Q: The target is a protein of the "sensors of blue-light using FAD" family, from Erythrobacteraceae: MERLIYTSTAAENLSSPDVFAIVAQSERNNSASGIGGFLIHSGGRFLQLLEGPALRLEALMAEIEADARHHGVEVIYRAPAEETWFPDWDMKPLISFSGTPGLEELREVLAEKDPSGEIMGHVLSFLEGPAPR

The starting antibody Fv, numbered sequentially along each chain, is: VH: EVQLVESGGGLVQPGGSLRLSCAASGFTFSSYSMHWVRQAPGKGLEWVASIWVRYSITYYADSVKGRFTISADTSKNTAYLQMNSLRAEDTAVYYCARIDFTSGKVTGFDYWGQGTLVTVSS VL: DIQMTQSPSSLSASVGDRVTITCRASQSVSNDLAWYQQKPGKAPKLLIYSDTTLQSGVPSRFSGSRSGTDFTLTISSLQPEDFATYYCQQLYQIPATFGEGTKVEIK

This is the structural model for those sequences.
Amino acid sequence: MERLIYTSTAAENLSSPDVFAIVAQSERNNSASGIGGFLIHSGGRFLQLLEGPALRLEALMAEIEADARHHGVEVIYRAPAEETWFPDWDMKPLISFSGTPGLEELREVLAEKDPSGEIMGHVLSFLEGPAPR
Amino acid sequence: EVQLVESGGGLVQPGGSLRLSCAASGFTFSSYSMHWVRQAPGKGLEWVASIWVRYSITYYADSVKGRFTISADTSKNTAYLQMNSLRAEDTAVYYCARIDFTSGKVTGFDYWGQGTLVTVSS
Amino acid sequence: DIQMTQSPSSLSASVGDRVTITCRASQSVSNDLAWYQQKPGKAPKLLIYSDTTLQSGVPSRFSGSRSGTDFTLTISSLQPEDFATYYCQQLYQIPATFGEGTKVEIK
Repeated sequence: MERLIYTSTAAENLSSPDVFAIVAQSERNNSASGIGGFLIHSGGRFLQLLEGPALRLEALMAEIEADARHHGVEVIYRAPAEETWFPDWDMKPLISFSGTPGLEELREVLAEKDPSGEIMGHVLSFLEGPAPR
Repeated sequence: EVQLVESGGGLVQPGGSLRLSCAASGFTFSSYSMHWVRQAPGKGLEWVASIWVRYSITYYADSVKGRFTISADTSKNTAYLQMNSLRAEDTAVYYCARIDFTSGKVTGFDYWGQGTLVTVSS
Repeated sequence: DIQMTQSPSSLSASVGDRVTITCRASQSVSNDLAWYQQKPGKAPKLLIYSDTTLQSGVPSRFSGSRSGTDFTLTISSLQPEDFATYYCQQLYQIPATFGEGTKVEIK
């Protein structure tokens, strides 16, 4: 019943296999909990959109906050959700290790579901934002 | 040991205000959500409000929305319930409680305070 | 809002009896259901969460089960300390609603 976006900073020396392991764990957990969304890894940072029941999101966020593979978890968006926008996405990885992730599928979904462009705005701002170093 | 201690209850006239406190100890307060549950005399339990402490995200029952405000002060490990425009039907014992998310799953209210009585009567 | 219909509202039983209390959710709550025990003048105590998982320190005579939106608390052999009021609560959706309670009294 809620939709939430958080950002975080990846731990130093996080490898590509570590990122894939995070994705695989999220897909398993989200499927079992009725939580959907997507994950972006770019510039040493994460952005994740999560949608699902409020208390289940709180439980998942407690695990996310305790995860040593990142730090600086910040919720940048939260709104009530009357319907799921990503019913077929338990957790969709939008990941690039060499550049900007491809967003075509996300744009298609959001063009229909979020015509105001608020969610895509958060994604684009994240991708243009300060890179750690 | 986990402890939750409510205070601030008392007798108040209709239309008045009270502020309840829930002092927490024995756990990392900012990592939990805090809830208020009330029980009118001889009646069942009614969920009232919650706060996701770390992000200050709040939820309210329709019966109190616009009149009650839940908040938290992490420096004091204390949650608050500001109750305004009180009505006779708000008369109840008010409990604070927490949800345990240690398993990464929704569990239940594993710890409750002792409760504080609020009586709204002319 | 999800309504929790709890039955019976009260029952009388003797020590050693098997007691069954039911709770029906007005819609799916998955397994996000908890059971509480409350004695007069005391705060509720968590017995069971996630519909079937026993809280630490709760005696094994308590058990929970689920069939669809119907949830059951069973006390296999009632003890003197089990005379209390019992509540179910759904934790799937805000507001996290309770059942109206079942008072278990000595016969």

A: All structures and outcomes here are computed predictions, with no experiment behind them.

Q: Light D32 forms a salt bridge with target R56. Does light D32W damage the interface?

A: Yes, predicted binding suffers badly. The variant has no reliable pose, but losing the acid opposite that arginine is a plausible cause.

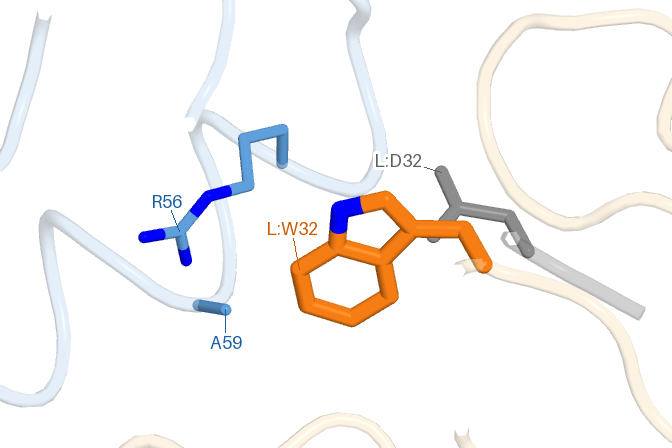
Light D32W beside target R56 and A59, with the old side chain gray, the new one orange and target residues blue. In every panel, a dashed line is a polar contact in that particular model; a bond that most other predictions lack is treated as absent in the text.

Q: Heavy S33 hydrogen-bonds to target E58. Is heavy S33R a stronger or a weaker candidate?

A: Much weaker, the prediction suggests, and its placement is uncertain. Arginine complements glutamate in charge but may be too long for this spot.

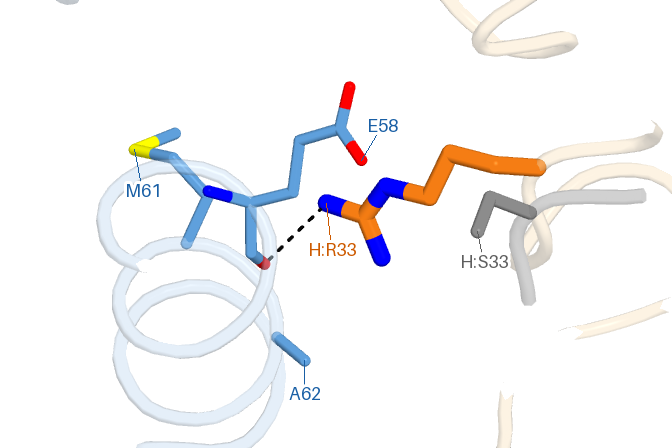
Heavy S33R with target E58, M61 and A62.

Q: Heavy Y55 lies against target M61, E65 and V75, hydrogen-bonding to E65. Heavy K105 grazes target A59, and heavy V106 covers target L55 and R56. What do heavy Y55W, K105R and V106D do to affinity?

A: They lower predicted affinity sharply. No dependable pose emerges to show why, though aspartate against a hydrophobic leucine could be costly.

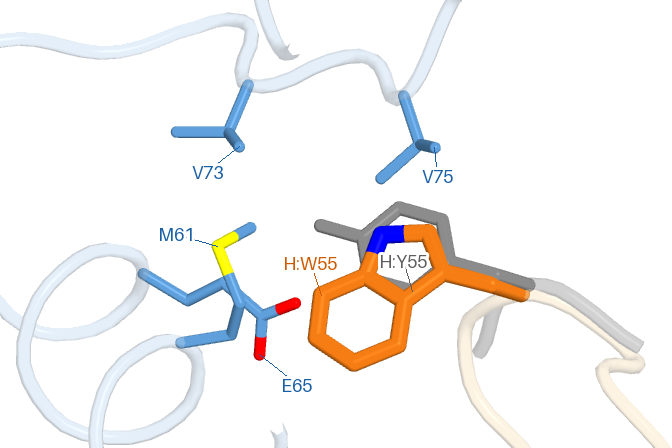
Heavy Y55W, overlaid on the earlier pose, with target M61, E65, V73 and V75.

Q: Would heavy S33A, removing the hydroxyl that bonds to target E58, tighten or loosen the grip?

A: It is expected to loosen it greatly. The pose is unresolved, but small size alone seems insufficient, so the hydroxyl probably matters.

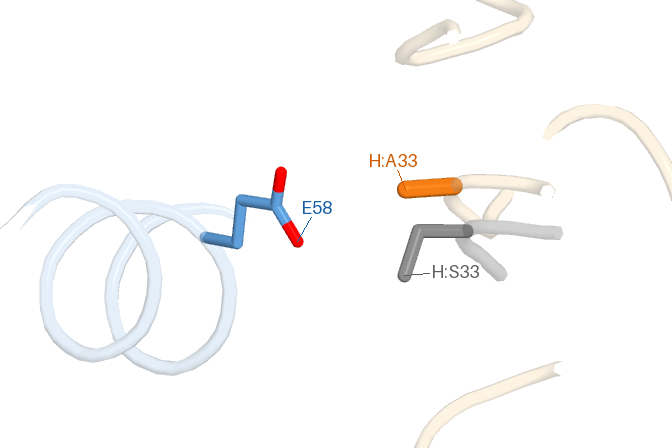
Heavy S33A beside target E58.

Q: Heavy I99 rests on target L55, while light Q93 has no lasting contact. Is binding worse or better with heavy I99L and light Q93L?

A: Better, as modelled, and both swaps enter the working design. Heavy L99 still meets target L55, light L93 reaches target M1 and P53, and heavy Y59 gains a hydrogen bond to target E2. The added hydrophobic contact may help, but neither swap can be credited alone.

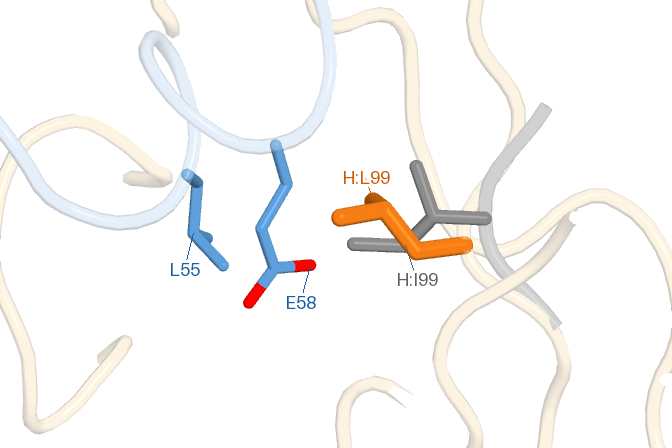
Heavy I99L with target L55 and E58.

Q: Heavy Y59 now bonds to target E2 and leans on E2 and A54. Should I prioritize heavy Y59R?

A: Yes, predicted binding rises, and the swap is kept. The arginine forms salt bridges with target E2 and E58, which apparently outweigh the like charge of nearby target R78.

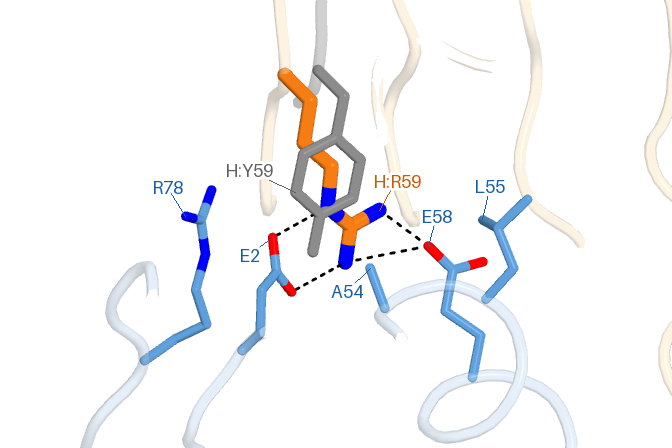
Heavy Y59R among target E2, A54, L55, E58 and R78.

Q: Light T52 makes no consistent contact with the target. Does light T52S harm the interface?

A: No, binding is predicted to hold. Serine doesn't engage the target either, which probably explains it. The working design keeps threonine.

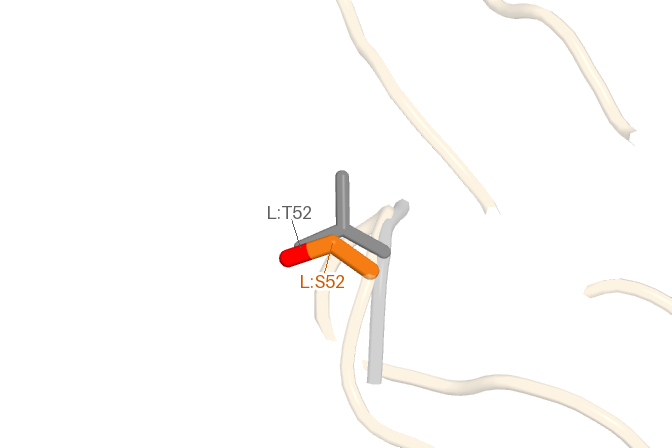
Light T52S, with no target residue near enough to draw.

Q: Heavy D100 has no stable contact, light S30 hydrogen-bonds to target R56, and light I94 touches target L55. Do heavy D100A, light S30D and light I94L make a stronger or a weaker candidate?

A: Stronger, by prediction, and all three carry forward. Light D30 lies against target R56 in a salt bridge, although light N31 loses its hydrogen bond there. Light L94 spans target A54 and L55, and heavy A100 stays unengaged. Charge pairing and broader packing may both contribute, but this round doesn't separate them.

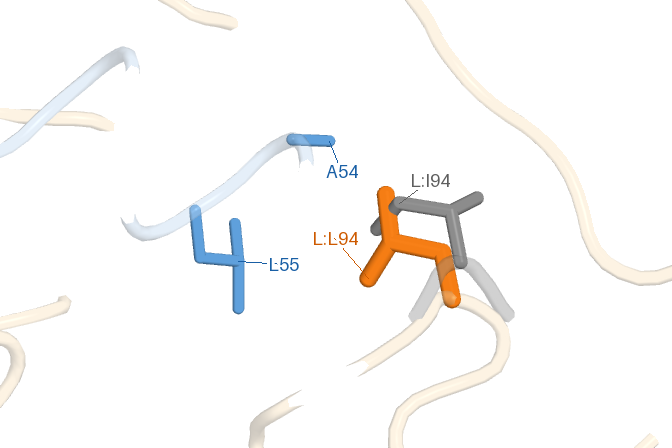
Light I94L with target A54 and L55.

Q: Light D30 and D32 now both pair with target R56, and heavy S33 still bonds to target E58. What do heavy S33H, light D30T and light D32L do to affinity?

A: Computed affinity drops steeply. Heavy H33 keeps a hydrogen bond to target E58 and light T30 makes one to target R56, but light L32 only brushes that arginine. The lost salt bridges are a likely cost, and histidine's bulk may be another.

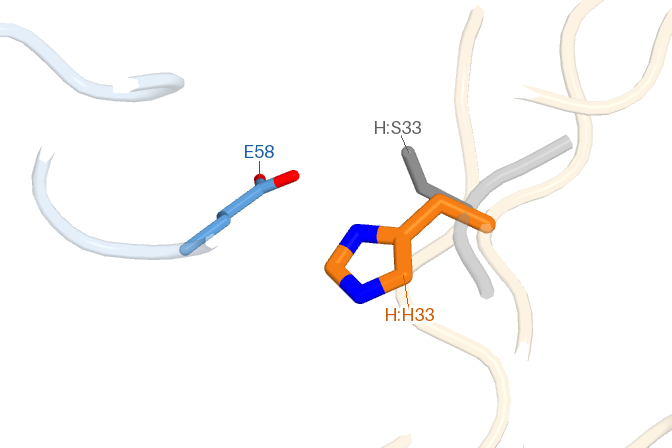
Heavy S33H beside target E58.

Q: Would heavy S33F alone, replacing that serine partner of target E58, tighten or loosen the grip?

A: Loosen it considerably, in the model. The ring presses on target E58 without a hydrogen bond. Heavy W52 and Y55 find new contacts but leave target E58 and M61 respectively, and heavy L99 leaves target L55. The bulk seems to disturb the surrounding fit.

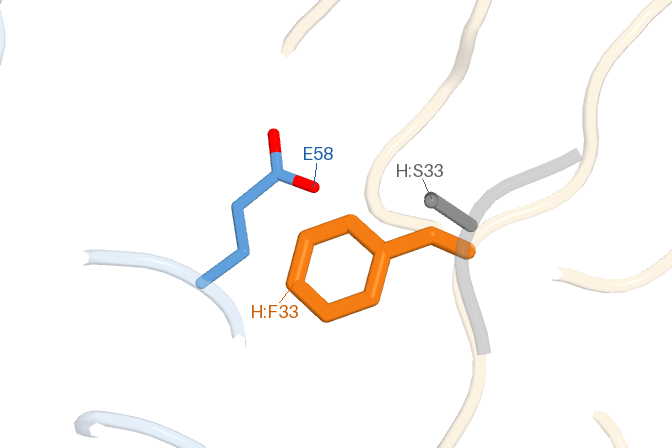
Heavy S33F beside target E58.

Q: Heavy W52 sits on target L4, E58 and M61, heavy R59 pairs with target E2 and E58, and heavy F101 covers target E58 and A59. Is binding worse or better with heavy W52R, R59Y and F101V?

A: Worse, as predicted. Heavy R52 touches target E58 and forms a salt bridge with E65, but gives up L4 and M61. Heavy Y59 rests on target E2, A54 and R78, and heavy V101 reaches only target A59. The new charge pair probably can't repay the lost aromatic packing and salt bridges.

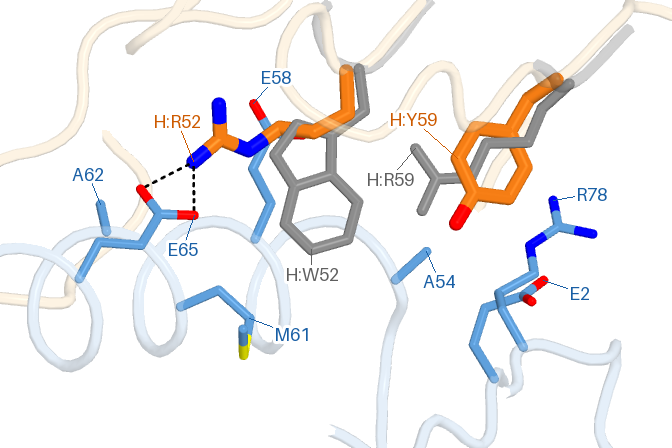
Heavy R59Y and W52R with target E2, A54, E58, M61, A62, E65 and R78.

Q: Heavy Y55 still contacts target M61, E65 and V75. Is heavy Y55Q worth prioritizing?

A: No, expected binding falls. Glutamine keeps the hydrogen bond to target E65 and the contact with V75, but no longer packs against M61 or E65. That suggests the ring's broad surface matters.

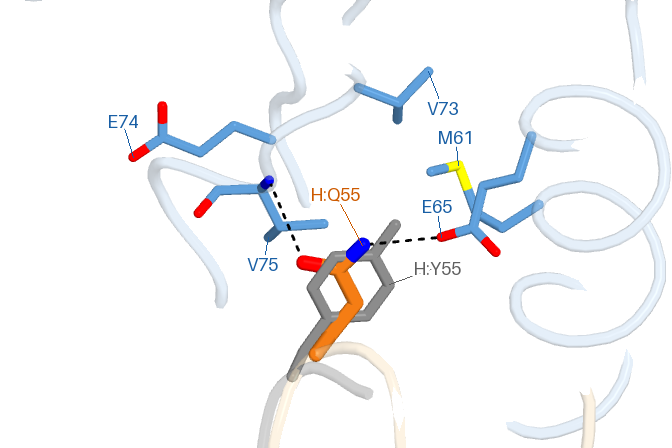
Heavy Y55Q with target M61, E65, V73, E74 and V75.

Q: Heavy R59 has salt bridges to target E2 and E58, as light D32 does to target R56. Do heavy R59Q and light D32W damage the interface?

A: Yes, modelled binding suffers severely. Heavy Q59 hydrogen-bonds to target E2, and light W32 spreads over target L55, R56 and A59, while several neighbouring contacts rearrange. Neutral contacts appear to be poor substitutes for these charge pairs.

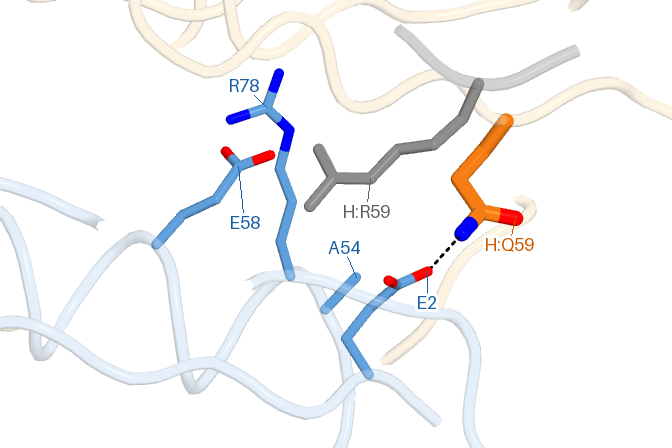
Heavy R59Q with target E2, A54, E58 and R78.

Q: Light Y92 lies on target P53 and R56, heavy Y55 on target M61, E65 and V75, and heavy R59 pairs with target E2 and E58. Is a variant with heavy Y55L, heavy R59Y and light Y92A stronger or weaker?

A: Weaker, the model suggests. The new leucine meets target L4 and V75 but cannot bond to E65. Heavy Y59 hydrogen-bonds to target E2 and touches A54, and light A92 hardly reaches target P53. Lost polar bonds and reduced packing could each be responsible.

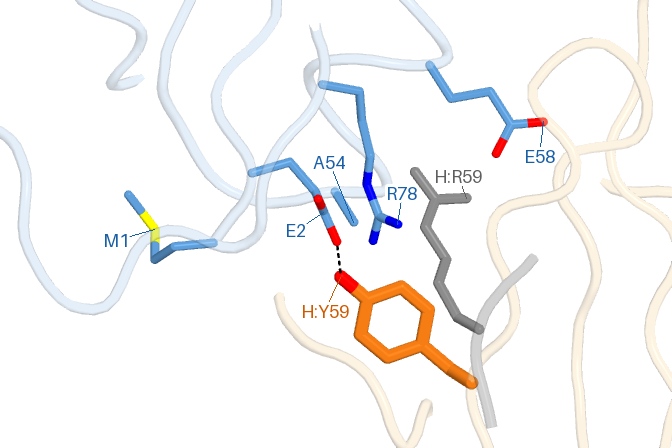
Heavy R59Y with target M1, E2, A54, E58 and R78.

Q: Heavy V106 touches target L55 and R56, light L91 target L55, and light Y92 target P53 and R56. What do heavy V106G, light L91T and light Y92F do to affinity?

A: They cut predicted affinity greatly. Light T91 keeps target L55 and light F92 keeps target P53, but heavy G106 merely skims target R56. The binder shifts, sliding heavy F101 from target E58 and A59 to A62 and E63. Hydrophobic bulk around target L55 may be what holds it in register.

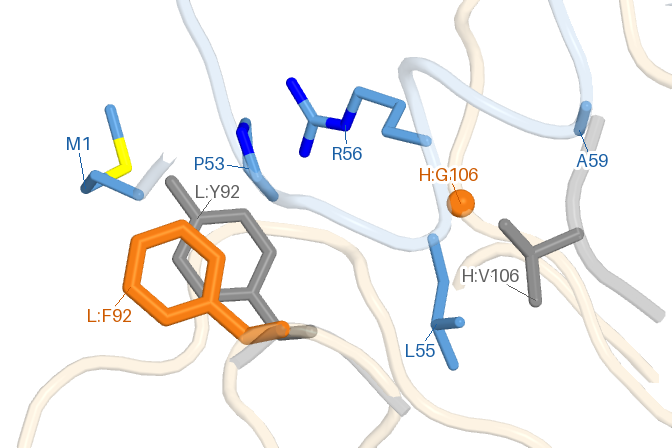
Light Y92F and heavy V106G with target M1, P53, L55, R56 and A59.

Q: Heavy R59 engages target E2 and E58, heavy L99 target L55, and light Y92 target P53 and R56. Should I prioritize heavy R59Y, heavy L99A and light Y92F together?

A: No, predicted binding falls a long way. Light F92 retains those contacts, but heavy Y59 only packs against target E2, A54 and R78. Heavy A99 falls short of target L55, and heavy V106 loses target R56. The heavy swaps look the likelier causes, though neither is isolated here.

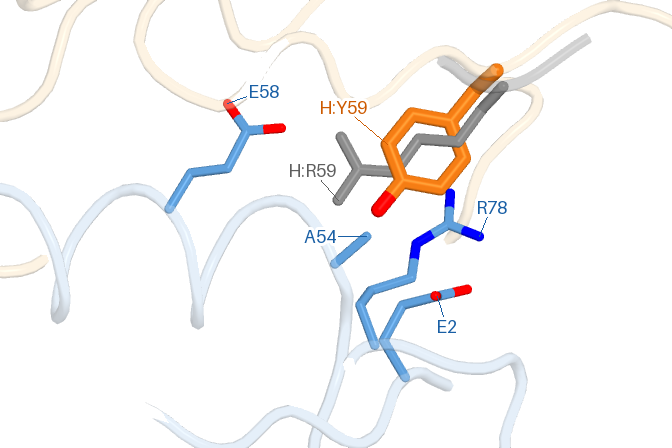
Heavy R59Y with target E2, A54, E58 and R78.

Q: Which design comes out best overall?

A: The working design from round eight, carrying heavy Y59R, I99L and D100A with light S30D, Q93L and I94L. It is predicted to bind far better than the start, with a confidently modelled interface. Its sequence is: VH: EVQLVESGGGLVQPGGSLRLSCAASGFTFSSYSMHWVRQAPGKGLEWVASIWVRYSITRYADSVKGRFTISADTSKNTAYLQMNSLRAEDTAVYYCARLAFTSGKVTGFDYWGQGTLVTVSS VL: DIQMTQSPSSLSASVGDRVTITCRASQSVDNDLAWYQQKPGKAPKLLIYSDTTLQSGVPSRFSGSRSGTDFTLTISSLQPEDFATYYCQQLYLLPATFGEGTKVEIK

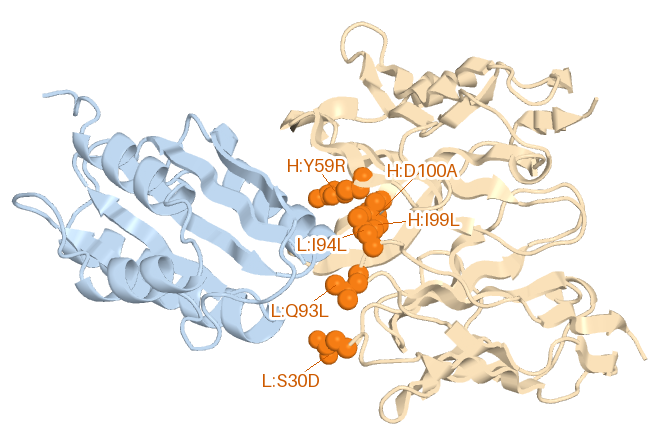
The final complex, with the target pale blue, the binder pale orange and side chains that differ from the start as orange spheres.

Q: So what does this target want from a binder?

A: The predictions favor matched charges around a hydrophobic center. That means acids at light 30 and 32 for target R56, and arginine at heavy 59 for target E2 and E58. Target L55 is best surrounded by aliphatic side chains at heavy 99 and 106 and light 91 and 94, with leucine at light 93 reaching target M1 and P53, though this evidence comes from combined swaps.

They also favor small, hydrogen-bonding serine at heavy 33 and tyrosine at heavy 55, and less directly the aromatics at heavy 52, heavy 101 and light 92. They argue against enlarging heavy 33 or removing its hydroxyl, trading salt bridges for neutral contacts, and putting small or charged side chains against target L55.